Interviewer: The target is Ribonuclease VapC from Cyanobacteriota, with this sequence: MVVDSSGWIEVFTNGVQAERFLALMADESSLVVPAISIFEVFKWVLREHGEAQAIQAAAVMQRGQVVDLDSRLALAAAQLSHALQLPMADSIILATARDRQARLHTMDSDFRGIADVEWIDLIT

The starting binder is a nanobody, numbered sequentially along its chain: QVQLQESGGGLVQPGGSLRLSCAASGRISRLSTMGWFRQAPGKGREFVASINVAFGITDYTDSVKGRFTISRDNAKNTMYLQMNNLKPEDTATYYCARTEKIALNLPLGDVDHWGQGTQVTVSS

Backbone model:
């Protein structure tokens, strides 16, 4: 499975869906982590909490299976971005999920209605 | 009900070491953050260190960085504070604290359970 940065941040902020995402992360060996999500979470934690906690958050994410952006995956992501009108980061995350035949779990409404995506709306 | 019991305080010379323990009775969920606060005479309770239960991500106040280490033994339901290179300004009553929130820190206002405190005195 893939959890995007919105899911990681939901856990780190104790949001209303934190328990749901924490349960998805319980099996670290089945967790696929796009490298761009590490960038997004690190940048957010660095701004909100500082470098020491950002390094630790990135280390936690790297317990999963990290997937780097190579040229093949970049081309697939570009096609998805064009076809689905997705921002660059979202298209890379979706392309990564599909490449690994993994379901994407996210709170980002840009993914609403997209195949192979579990869009988790706030029960709020 | 969660109850927290500190131990390991005492009198120590400057430069010395102590290890505090916080034994928890009752369930400490993966949704929890635990930590240590201290209170010197005439002052309010001040944050020392925290650890979240789910990931082991730690936070420290600046004055103890590099000298104190927080840790947790999940099997024993016990949190520790290893205090090295103790200084007279570390003299205080140390309190174990918990919140039922996954977080990267532990704000004083979020604490929902306190221990009774253990005295640490650093003097020559």

Designer: All structures and binding outcomes here come from computation, not from experimental measurement.

Interviewer: What does the first trial, I57E in the binder, do?

Designer: It gives a much poorer predicted binder than the starting design, our initial reference. Ile57 in CDR2 rests against the target's Phe12, Gln56 and Val60, whereas the glutamate variant has no reliable placement. Burying a charge on that largely nonpolar patch is probably costly.

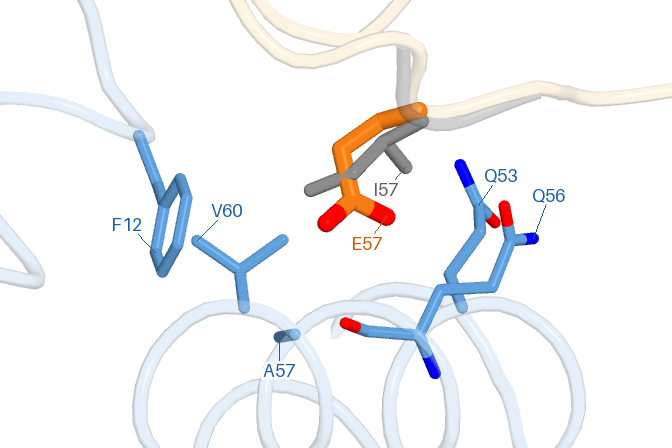
I57E overlaid on the reference pose near target Phe12, Gln56 and Val60, with the old side chain gray, the new one orange and target residues blue. Here and below, any dashes link polar atoms that lie close in one sampled model; the text goes by what most predictions agree on, which may be fewer bonds.

Interviewer: What about F55W with T58G?

Designer: The pair is computed to be strongly unfavorable. In CDR2, Phe55 sits among the target's Val11, Phe12, Leu22 and Val60, while Thr58 hydrogen-bonds to target Gln56 through backbone and side chain. The variant's position is uncertain. Tryptophan may be too bulky, or glycine may loosen the loop.

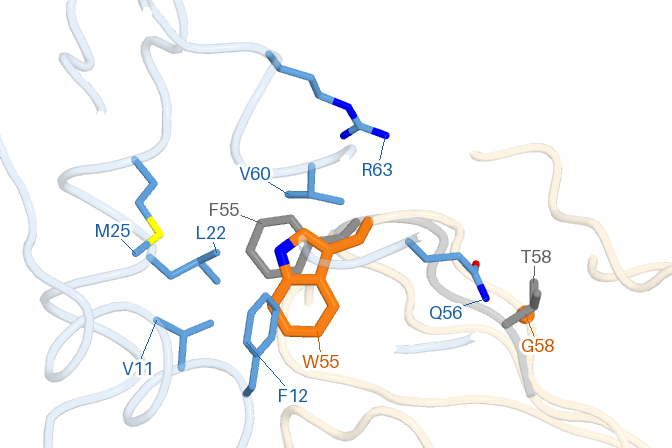
F55W and T58G overlaid on the reference pose near target Phe12, Leu22, Gln56 and Val60.

Interviewer: And R30F, L31F, I57L and L104Y together?

Designer: The predicted effect is strongly negative. In the reference, CDR1's Arg30 and Leu31 touch target Leu22 and Glu19 respectively, and CDR3's Leu104 lies against target Phe12, Val45 and His49. The added rings and reshaped position 57 may fit badly, but no dependable complex emerges to show where.

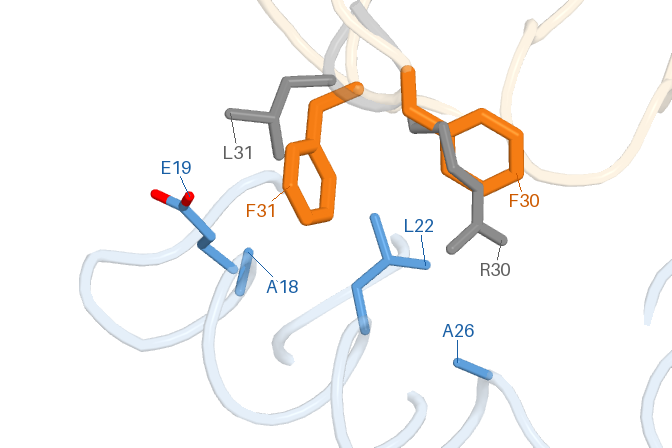
R30F and L31F overlaid on the reference pose beside target Glu19 and Leu22.

Interviewer: How does R30G fare alone?

Designer: It is a far poorer predicted binder. Arg30 leans on the target's Leu22, which glycine hardly reaches. That lost contact may not be the whole explanation, since glycine could also make CDR1 too flexible.

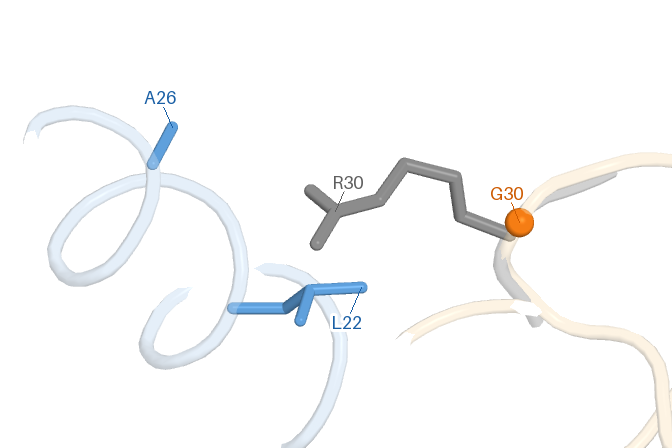
R30G beside target Leu22 and Ala26.

Interviewer: Next comes F55E, I57L, T58R and L104Y.

Designer: That set is computed to be very unfavorable, with no trustworthy pose. It alters the binder's nonpolar contacts around target Phe12 and its threonine next to target Gln56. Glutamate in Phe55's greasy site is a plausible cause, though the other substitutions could contribute.

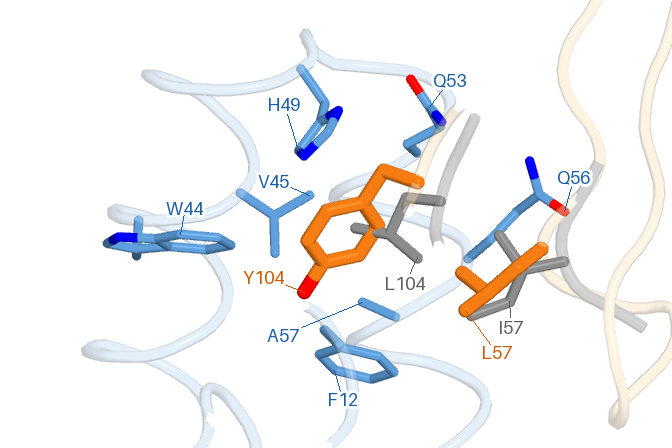
L104Y and I57L overlaid on the reference pose near target Phe12, Val45, His49 and Gln56.

Interviewer: What happens with T58S?

Designer: The predicted effect is essentially neutral, so the reference keeps Thr58. Serine preserves both the backbone and side-chain hydrogen bonds to the target's Gln56, suggesting that threonine's methyl group adds little.

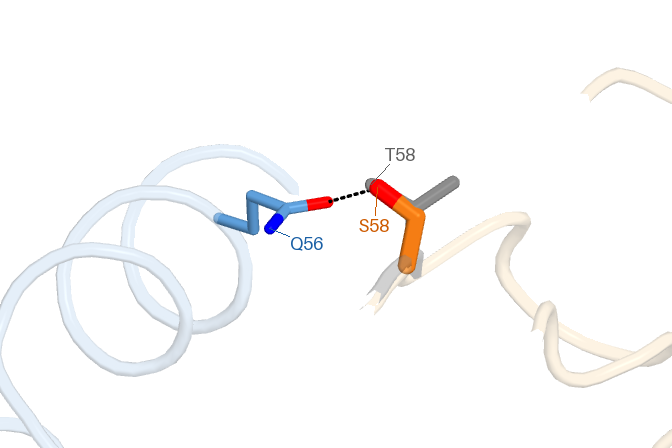
T58S next to target Gln56.

Interviewer: And F55M, K101R, L104I and N105T?

Designer: They make a much poorer predicted binder. Besides the packing of Phe55 and Leu104, the reference has CDR3's Lys101 against target Asn14 and Asn105 grazing target His49. The variant cannot be placed with confidence. Similar chemistry may be insufficient where shape matters, but no single substitution can be blamed.

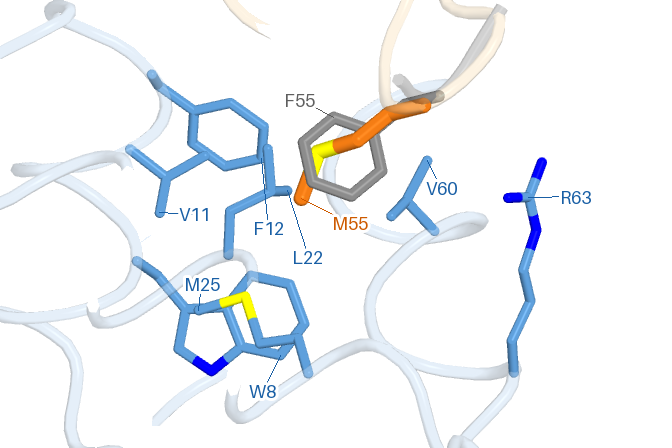
F55M among target Trp8, Val11, Phe12, Leu22 and Val60.

Interviewer: What of R30W, I57V, D59N and A103T?

Designer: Their predicted effect is heavily negative. The binder's Asp59 originally meets target Gln53, and Ala103 brushes target Phe12. Valine shortens the nonpolar side chain at 57, while tryptophan adds bulk near target Leu22. Without a credible pose, the cause stays open.

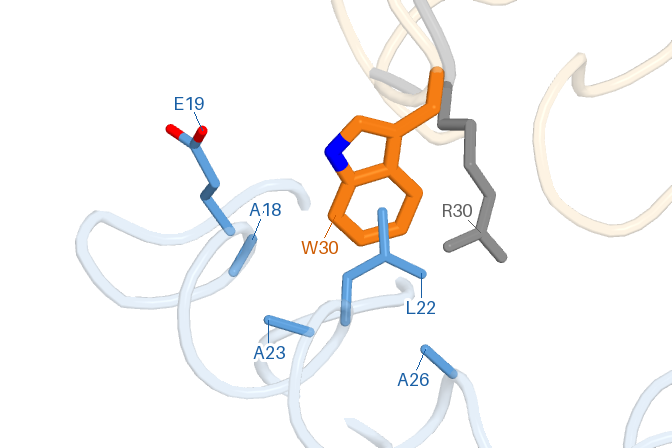
R30W overlaid on the reference pose near target Glu19, Leu22 and Ala26.

Interviewer: How about T99S?

Designer: This is a better predicted binder and becomes the reference. Neither threonine nor serine at this CDR3 position keeps a steady hold on the target, so contacts don't explain the gain. An indirect effect on loop shape is possible.

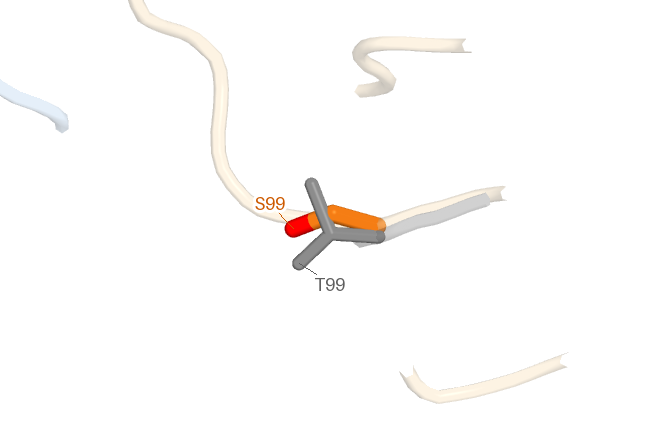
T99S, with no target residue close enough to be drawn.

Interviewer: On that background, what do R30A, L31I, E100Q and I102S do?

Designer: Together they are computed to be favorable, and all carry into the new reference. In CDR3, Ser102 exchanges isoleucine's packing for a hydrogen bond to the backbone of target Val11, while keeping the backbone bonds to target Asn14. Ile31 touches target Glu19 and Leu22 as leucine did, and position 100 still only skims target Asn14.

Elsewhere, Phe55 gains target Trp8 and Ile57 gains target Ala57, although the binder's Ala30 and Ala54 largely let go of Leu22. Arg30's contact is evidently dispensable here. The serine bond may help, but the credit cannot be divided.

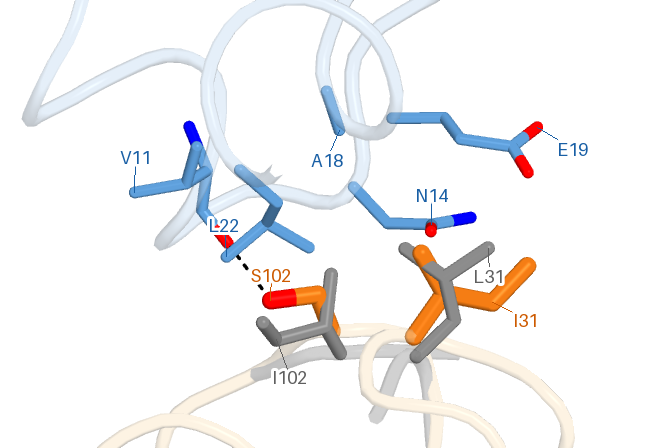
I102S and L31I near target Val11, Asn14, Glu19 and Leu22.

Interviewer: Then I31L, I57L, S102N and N105S?

Designer: The result is a far poorer predicted binder. Leu31 reaches more of the target, adding Asn14 and Ala18, but Leu57 loses target Ala57 and Val60. Asn102 forfeits serine's hydrogen bonds, Ser105 slips away from target His49, and Phe55 leaves target Trp8. Those losses seem to outweigh the new contacts.

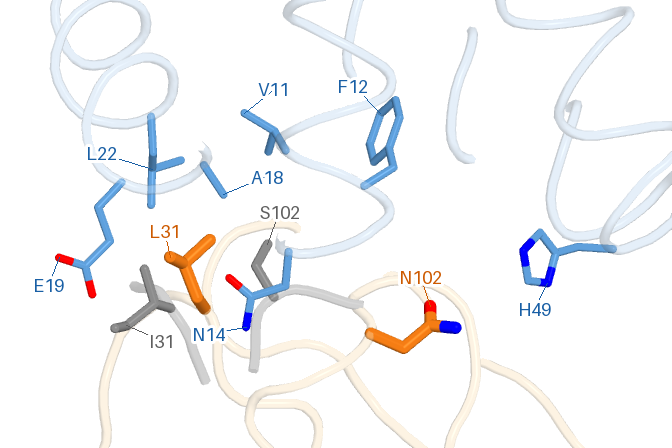
I31L and S102N near target Val11, Asn14, Ala18, Glu19 and Leu22.

Interviewer: What about I31R with S102V?

Designer: The predicted effect is negative. Arg31 forms a salt bridge with the target's Glu19 but gives up its Leu22. Val102 packs against target Val11 and Leu22 and keeps the backbone bonds to Asn14, yet has no hydroxyl to bond with Val11's backbone. Either trade could be responsible.

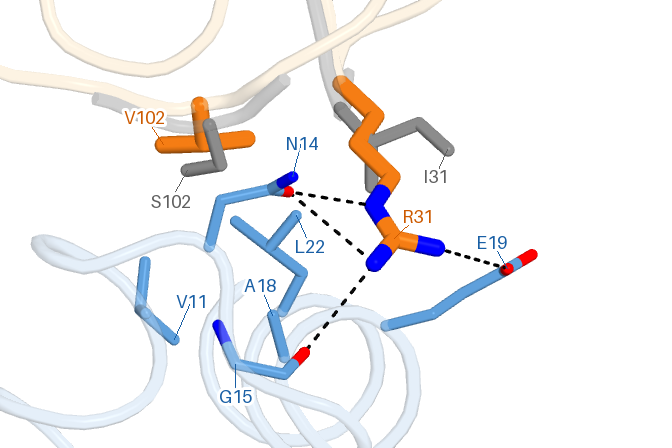
S102V and I31R near target Val11, Asn14, Glu19 and Leu22.

Interviewer: And F55H with D59I?

Designer: That combination is computed to be unfavorable. His55 retains target Phe12 and Val60 and gains a backbone hydrogen bond to target Arg63, but loses Trp8, Val11, Leu22 and Met25. Ile59 merely touches target Gln53, where aspartate made a hydrogen bond. A polar ring on nonpolar surface and a nonpolar group beside an amide both look like poor matches.

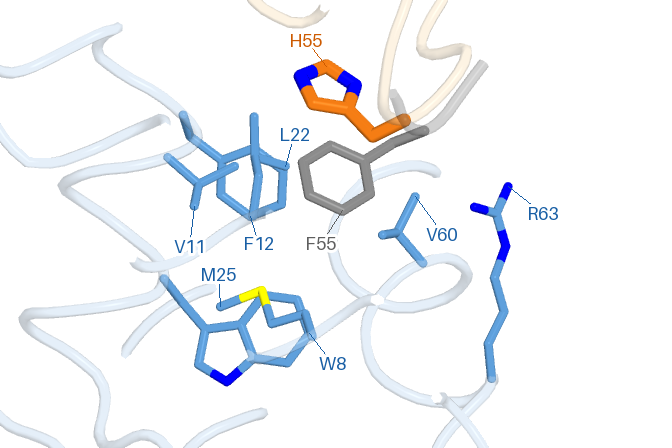
F55H among target Trp8, Phe12, Leu22, Met25, Val60 and Arg63.

Interviewer: How do F55L, T58I, D59Y and S102V fare?

Designer: They yield a much poorer predicted binder whose placement is unresolved. The set removes the binder's ring at 55, along with side chains that hydrogen-bond to target Gln56, Gln53 and Val11. Extra nonpolar surface probably cannot replace those interactions.

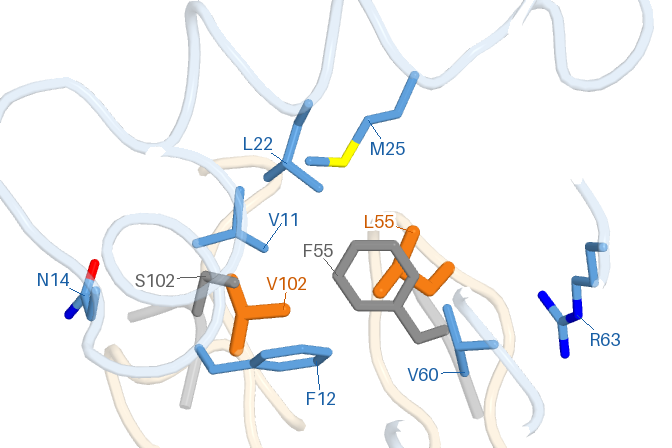
F55L and S102V near target Val11, Phe12, Asn14, Leu22 and Val60.

Interviewer: What happens with I31R and K101S?

Designer: The predicted effect is positive, and both enter the reference. Arg31 keeps isoleucine's contact with target Leu22, forms a salt bridge to Glu19, and hydrogen-bonds to Asn14 and the backbone of Gly15. Ser101 adds a hydrogen bond to target Asn14, which lysine only touched, though Ser102 loses a backbone bond there.

Since I31R also appeared in an unfavorable pair, its value may depend on its neighbors. Perhaps removing lysine leaves room for arginine or reduces repulsion.

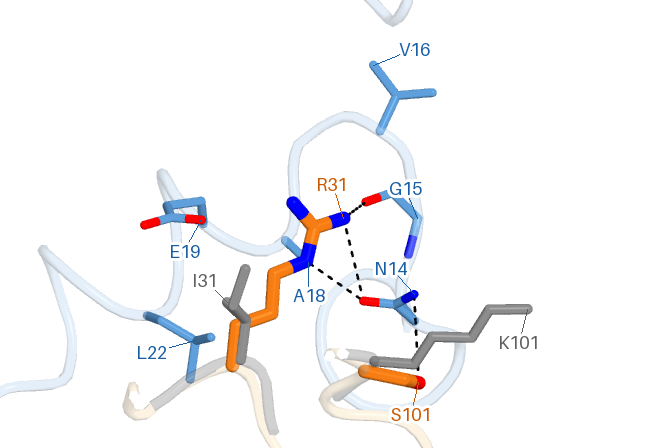
I31R and K101S near target Asn14, Gly15, Glu19 and Leu22.

Interviewer: And R31E with S102K?

Designer: These are computed to be strongly unfavorable. Glu31 replaces the salt bridge with a like charge beside the target's Glu19. Lys102 loses serine's bond and packing with target Val11, and Ser101 separates from target Asn14. Repulsion and an oversized side chain could both contribute.

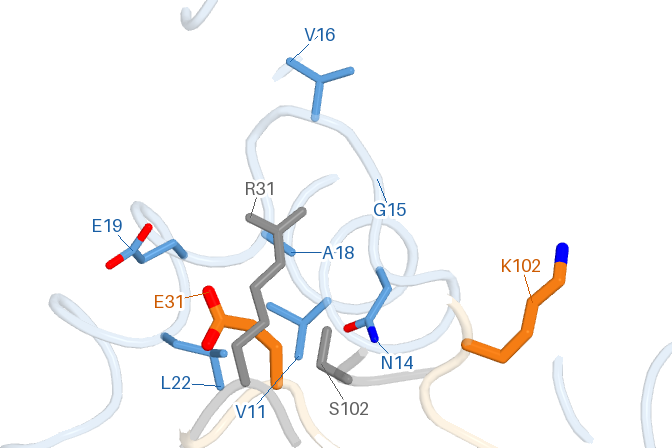
R31E and S102K near target Val11, Asn14 and Glu19.

Interviewer: What about F55R with A103T?

Designer: The predicted effect is sharply negative, and no convincing complex forms in the model. Arginine brings charge to Phe55's nonpolar site, while threonine enlarges a residue that only brushed target Val11 through Asn14. The charge is a likely cause, but it isn't tested alone.

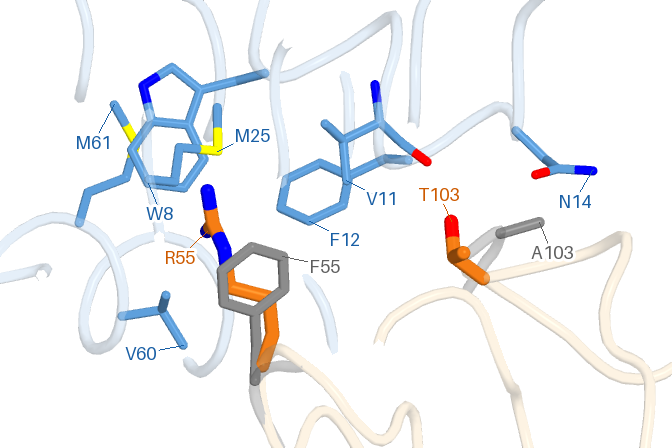
F55R and A103T overlaid on the reference pose near target Trp8, Val11, Phe12 and Val60.

Interviewer: Which design is best overall?

Designer: The one carrying R30A, L31R, T99S, E100Q, K101S and I102S relative to the start. It is a far better predicted binder, with a confidently modelled interface: QVQLQESGGGLVQPGGSLRLSCAASGRISARSTMGWFRQAPGKGREFVASINVAFGITDYTDSVKGRFTISRDNAKNTMYLQMNNLKPEDTATYYCARSQSSALNLPLGDVDHWGQGTQVTVSS

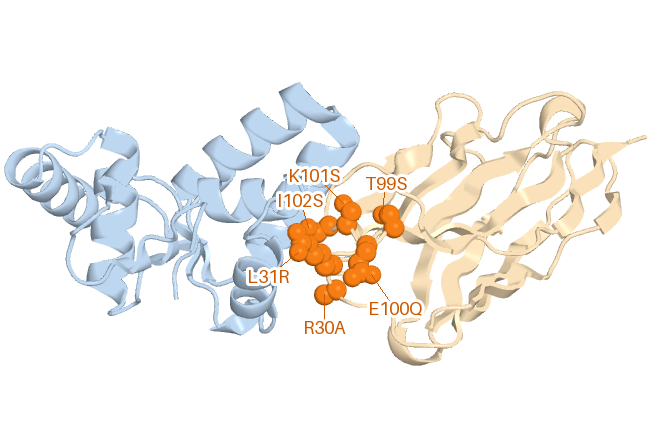
The final complex, with the target pale blue, the binder pale orange and side chains that differ from the start as orange spheres.

Interviewer: So what does this target want from a binder?

Designer: The predictions favor a nonpolar core with well-placed polar contacts around it. The binder's Phe55 covers target Trp8, Val11, Phe12, Leu22, Met25 and Val60. Ile57 and Leu104 also meet Phe12, with Leu104 extending to target Val45 and His49, beside the binder's Asn105. Every variant altering 55, 57 or 104 is a poorer predicted binder, although only I57E is tested alone.

Around that core, they favor a small hydroxyl side chain at 58 for target Gln56, aspartate at 59 for target Gln53, and serines at 101 and 102 for target Asn14 and Val11. Arginine at 31 complements target Glu19, at least alongside those serines, and serine is preferred at 99 despite making no steady contact.

They argue against charge in the core and glycine at 30 and, less certainly because these come in combinations, against an acid facing target Glu19 or larger side chains at 102.